Designing a minibinder for a phage regulatory CII family protein

The binder covered a largely helical, polar surface near the N-terminus of its target, a phage regulatory CII family protein from Pseudomonadota. Arginines lined one side of this surface, while serines, an aspartate and a short histidine-bearing loop formed the other. All structures and outcomes described here were computed, and none was tested at the bench.

Target sequence: MKPDQKRRWHAMHARRLIAACGGLDESAGVCRVQKSQLSDYQSPHVEAFMPADVMADLEAYAGEPIYSRALVGELPEAAPVCLTEEVCDVVESAADLQRQVRRALADGSITPAEREALQRSHADLLAELAQVGAELARGA

Starting binder, 63 residues: SKVTQVMIVLDEYYELMSPEQQEAYDALDLIAYIYDKQGASDKEREELYQALKALLKEVKADN

This is the structural model for those sequences.
């Protein structure tokens, strides 16, 4: 990324984050830098980048990782692919569980072996959901 | 502010702008920065808002 494209990219995301906090005055009230420095971060005309601690304070206040999510998106795609694969695994496991329940109930009762299979499928689904939750918490 | 909200939308369109439109937006962005540093009258801010809206309308029409 060329230097002027880099300044614009960072300025765009800083502007979005500061706006989500309610503007320059409100943002200055929740981090260590003043309004003047915050206005520099959202301008592509100044080589000034938001420090990580200021970004963290503003994102905590806004309730959304507006800037840090964009930074992660500039990394190799391993993380987005991993989350998508985990969600696909949840959908497949839920579909498998639904099919197993339908088959077990088609003959009117659940055998001990069918119950064990359903319990294993349920445990697998819970584990896969926990994995999705962990990935979402890391991204938040 | 109305200015900030239009600029956030224009930022999303930046790579779709013509070079002439990018120059116009860069100039308006600089004016917004100056207003943030030095202050501006309500009339000046409204004029900036109208210029940004006009640019956004033009960019949307092209895309």
């Amino acid at each position: 990324m060329k230097p002027d494209q880099k300044r614009r990219w960072h300025a765009m995301h800083a502007r979005r984050l500061i706006a989500a906090c309610g503007g320059l005055d409100e943002s200055a009230g929740v981090c260590r830098v003043q309004k003047s420095q915050l206005s520099d971060y959202q301008s592509p005309h100044v080589e000034a980048f938001m420090p990580a601690d200021v970004m963290a304070d503003l994102e905590a206040y806004a309730g959304e990782p507006i800037y840090s999510r964009a930074l992660v998106g500039e990394l190799p795609e391993a993380a987005p692919v991993c989350l998508t694969e985990e969600v696909c695994d949840v959908v497949e496991s839920a579909a498998d569980l639904q099919r197993q329940v339908r088959r077990a109930l088609a003959d009117g009762s659940i055998t001990p072996a069918e119950r064990e299979a359903l319990q294993r499928s349920h445990a697998d689904l819970l584990a896969e959901l926990a994995q999705v939750g962990a990935e979402l918490a890391r991204g938040a | 502010s109305k200015v900030t909200q239009v600029m956030i939308v224009l930022d999303e369109y930046y790579e779709l702008m013509s070079p002439e439109q990018q120059e116009a937006y860069d100039a308006l962005d600089l004016i917004a920065y100056i207003y943030d540093k030095q202050g501006a009258s309500d009339k000046e801010r409204e004029e900036l808002y109208q210029a940004l809206k006009a640019l956004l309308k033009e960019v949307k029409a092209d895309n």

On the binder's first helix, M7, I8, D11 and Y14 met the target stretch containing R8, M12, R15 and R16. On its second, D26 and D29 paired with target arginines, L30 lay against target H45, and Y33, D36 and K37 faced the region around target D40. Every mutation was made in the binder, and each mutant was compared with the template, the best design up to that point.

The first mutant, D29E with K37Q, was predicted to stabilize the complex. Like the aspartate, binder E29 formed salt bridges with target R8 and R15 and touched P44. Binder Q37 replaced the lysine's salt bridge to target D40 with a hydrogen bond and still bonded to the S36 backbone. Either mutation could have been responsible, and both entered the template.

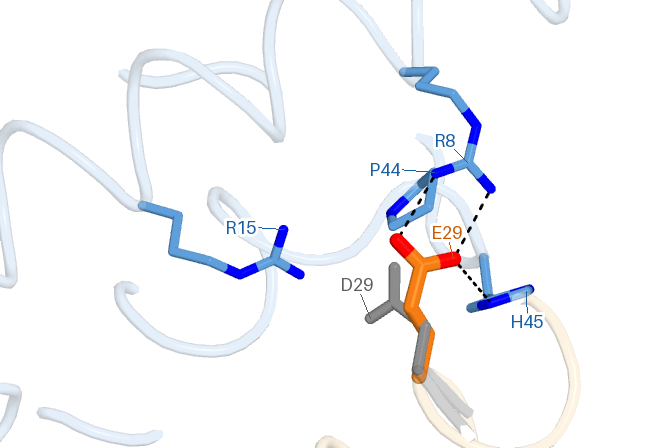
D29E beside target R8, R15, P44 and H45, with the old side chain gray, the new one orange and target residues blue. The close-ups each come from a single predicted structure, whose polar contacts are dashed; a bond that most other predictions lack is treated as absent in the text.

Q37R was inferior by the score. Arginine restored a salt bridge with target D40 but gave up the hydrogen bond to the S36 backbone. That bond may have mattered more than charge pairing, and the template kept glutamine.

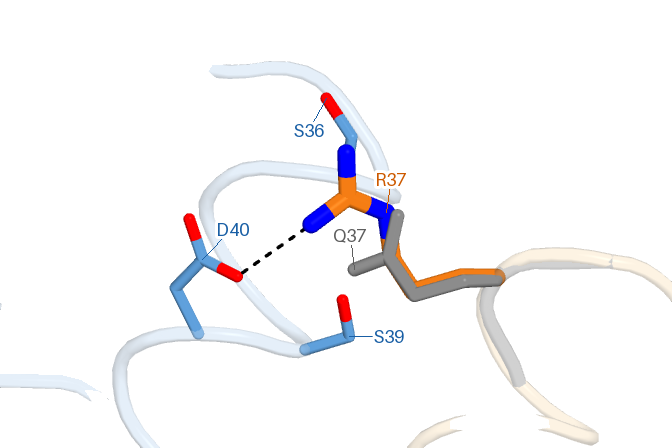
Q37R near target S36, S39 and D40, with the old binder superimposed on the new pose.

With D36Q, the modelled interaction became much weaker. The binder's aspartate had rested against target L24 and hydrogen-bonded to Q42. The longer, neutral glutamine left the binder without a reliable placement, so its contacts could not be assessed.

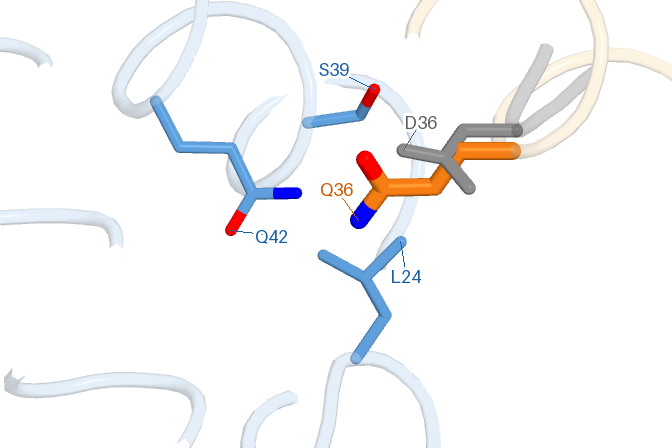
D36Q near target L24, S39 and Q42, with the mutant superimposed on the earlier pose.

L30K brought a predicted gain and was carried forward. Lysine, whose stem is nonpolar, leaned on target H45 as leucine had, while binder E29 lost its salt bridge with target R15 in this model. The contacts did not explain the improvement.

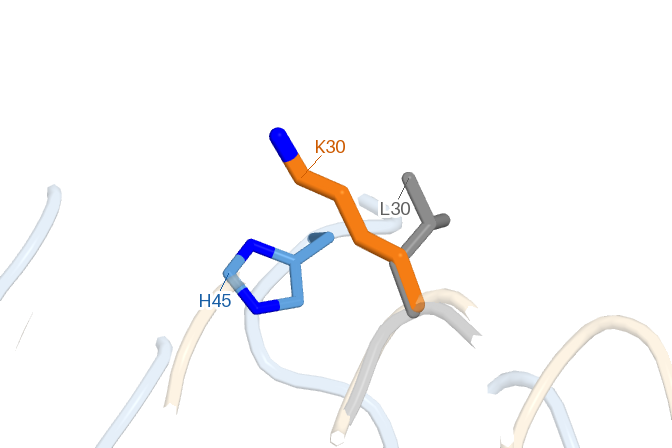
L30K beside target H45, with the old binder overlaid on the new pose.

Combining M7I with N63Y produced a large predicted loss. Binder I7 still touched target R15, position 63 remained without a stable partner, and binder D11 gained a salt bridge with target R8. Branched isoleucine may have fitted the arginine less well than flexible methionine, but the two mutations were not separated.

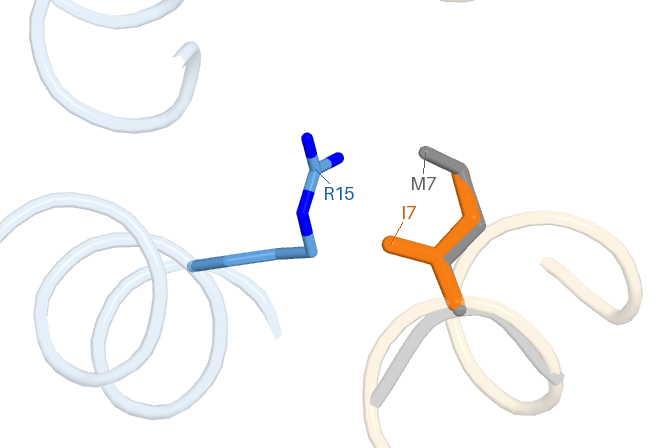
M7I beside target R15, with the old binder overlaid on the new pose.

R45E left the score essentially unchanged and was not kept. Neither side chain at this position on the binder's third helix held a contact with the target, which probably explains the tolerance of a charge reversal.

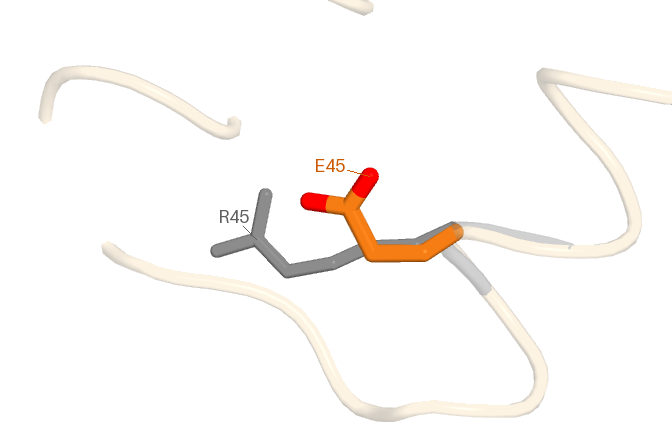
R45E, with the old binder overlaid on the new pose and no target residue near enough to draw.

Y25D together with Y33E was predicted to destabilize the complex severely. Binder Y25 had only grazed target R8, but Y33 had covered target S39, D40, S43 and V46 and hydrogen-bonded to D40. No dependable binding position emerged. Repulsion between the new glutamate and target D40 was plausible, although Y25D may have contributed.

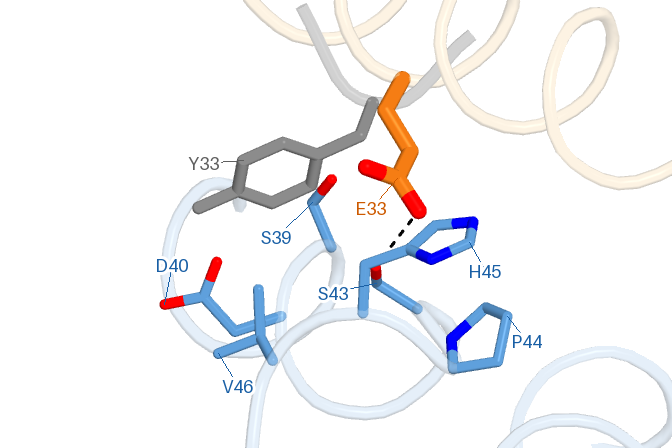
Y33E among target S39, D40, S43, P44, H45 and V46.

Pairing D36Q with Q37K scored about level with the template, which was retained. Binder Q36 preserved the contacts with target L24 and Q42, and K37 bonded to target S36 and formed a salt bridge with D40. Binder Y25 and E29 also gained polar contacts with target R15. The effect of glutamine at 36 thus seemed to depend on its surroundings, which now included lysines at binder positions 30 and 37.

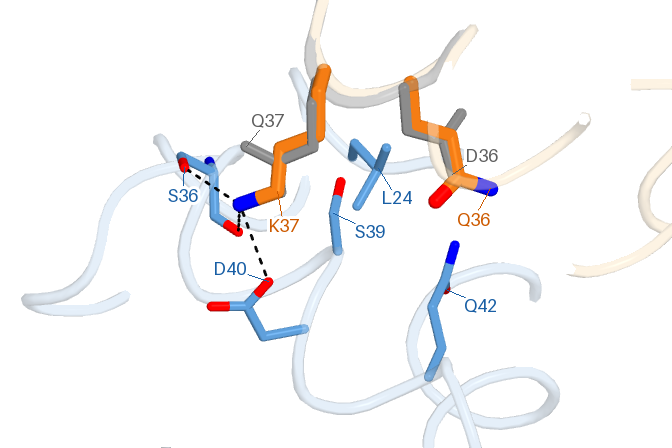
Q37K and D36Q near target L24, S36, S39, D40 and Q42.

K30V with N63L made no appreciable predicted difference and was set aside. Valine touched target H45 as lysine had, and the binder's terminal residue still had no lasting contact. A positive charge at binder position 30 therefore did not appear essential.

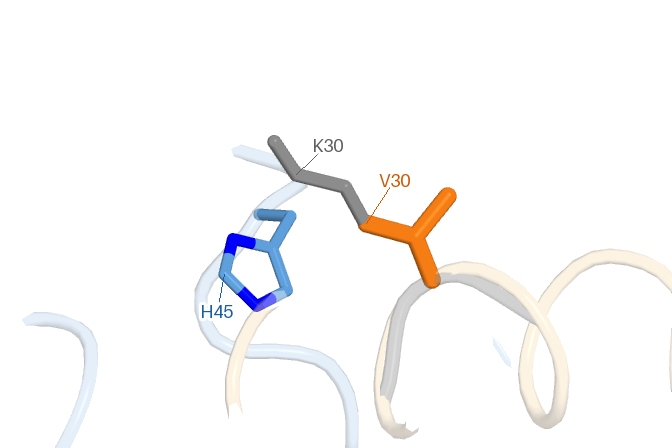
K30V beside target H45.

The mutant carrying I8Y and E12L was far inferior by the score, and its position on the target was uncertain. Binder I8 had nestled against target R15 and R16, while E12 had only brushed target M12. Tyrosine may have been too bulky, or removing an acid near so many arginines may have been costly.

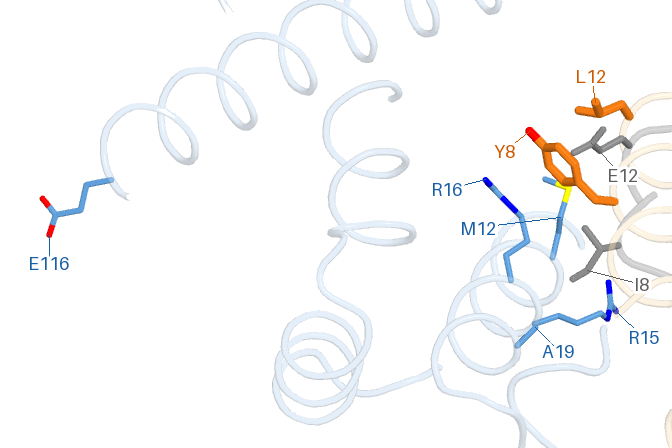
I8Y and E12L near target M12, R15, R16, A19 and E116.

A large predicted loss followed D11E with Y13E. Binder residue 11 stayed against target M12 but switched its salt bridge from R15 to R8, while binder E29 made the opposite switch. Binder E13 paired with target R103, where the tyrosine had had no steady partner. The new contacts brought no net benefit, perhaps because the longer acid at 11 disturbed the arginine pairings.

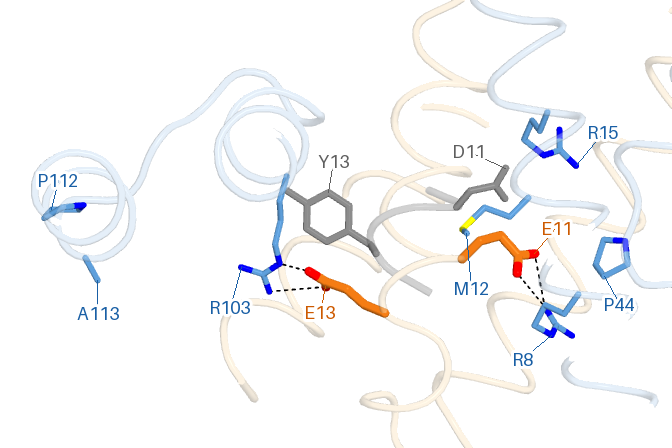
D11E and Y13E near target R8, M12, R15, P44, R103, P112 and A113.

Y33V made the modelled interaction much weaker. Valine scarcely reached target S39 and S43 and could not replace the tyrosine's hydrogen bond to D40. Binder D36 also lost its bond to target Q42. A short, nonpolar side chain apparently left this polar patch unsatisfied.

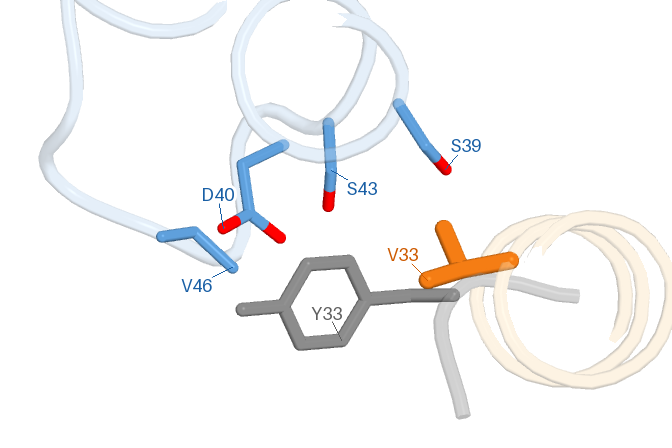
Y33V facing target S39, D40, S43 and V46.

Y13F was neutral by the score and was not adopted. Neither ring engaged the target consistently, so the binder's hydroxyl group here seemed dispensable.

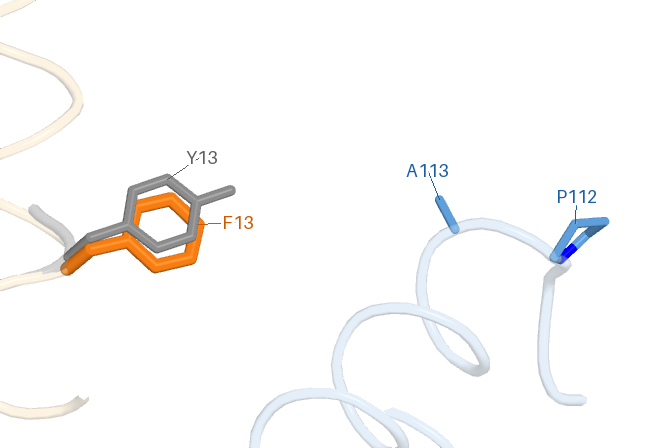
Y13F near target P112 and A113.

Y33N was superior by the score and joined the template. Asparagine gave up the ring's broad packing but hydrogen-bonded to both target S39 and D40. Binder D36 meanwhile exchanged its bond with target Q42 for a bond and close contact with S39. Set against valine, this suggested that hydrogen bonding mattered more than bulk at binder position 33.

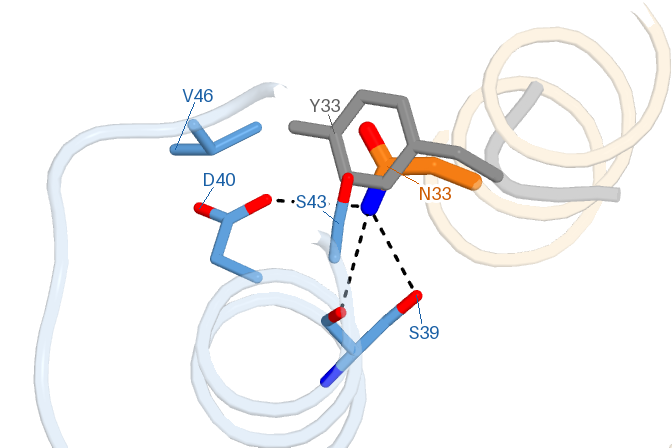
Y33N facing target S39, D40, S43 and V46.

On this template, D36Q was predicted to destabilize the complex greatly. Glutamine kept the contact with target L24 and the hydrogen bond to S39, and added a bond to Q42, though it no longer packed against S39. The contacts offered no clear reason for so large a loss.

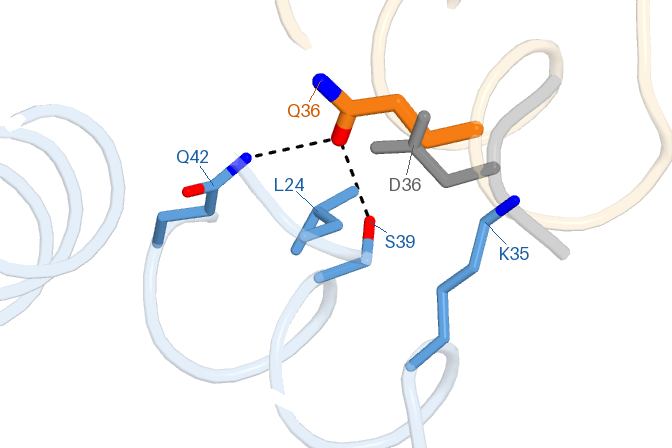
D36Q near target L24, K35, S39 and Q42.

L16K gave neither a predicted gain nor a loss, and the template stood. Neither leucine nor lysine at this position on the binder's first helix had a persistent target contact.

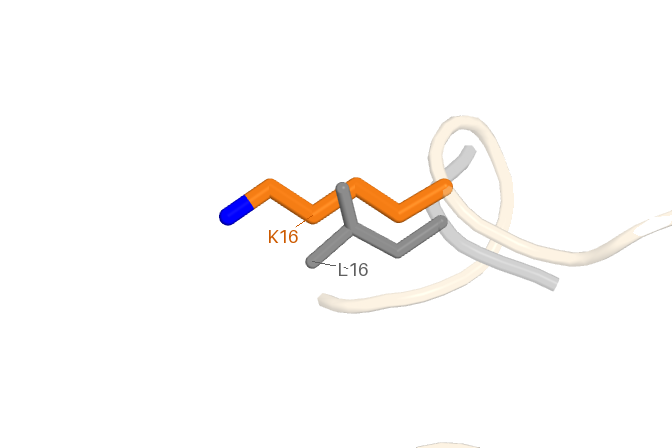
L16K, with no target residue near enough to draw.

The best design carried D29E, L30K, Y33N and K37Q, all on the second helix. It was far superior to the starting binder by the score, and its interface was modelled with confidence, with binder E29 bridging target R8 and R15 and hydrogen-bonding to H45.

Final binder: SKVTQVMIVLDEYYELMSPEQQEAYDALEKIANIYDQQGASDKEREELYQALKALLKEVKADN

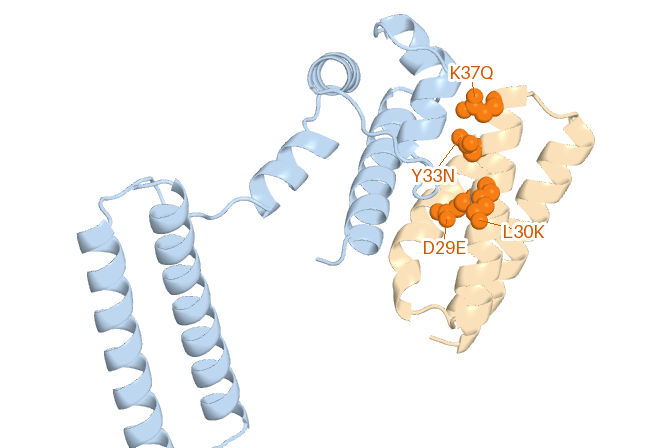
The final complex, with the target pale blue, the binder pale orange and the side chains that differ from the start shown as orange spheres.

For this target, the predictions favored acids facing R8 and R15, supplied by binder D11, D26 and E29, with binder M7, I8 and Y14 packed against the arginine-rich helix. Target H45 was best served by lysine at binder position 30, with valine apparently comparable. Around target S36, S39 and D40, they favored neutral hydrogen-bonding amides, binder N33 and Q37, together with aspartate at 36. The substitutions to avoid were valine at 33, arginine at 37 and, on its own, glutamine at 36. Glutamate at 33 and replacements at 7, 8 and 11 also warranted caution, although these were tried only in pairs. Overall, the models favored polar side chains suited to their particular partners, and an extra salt bridge was no assurance of a predicted gain.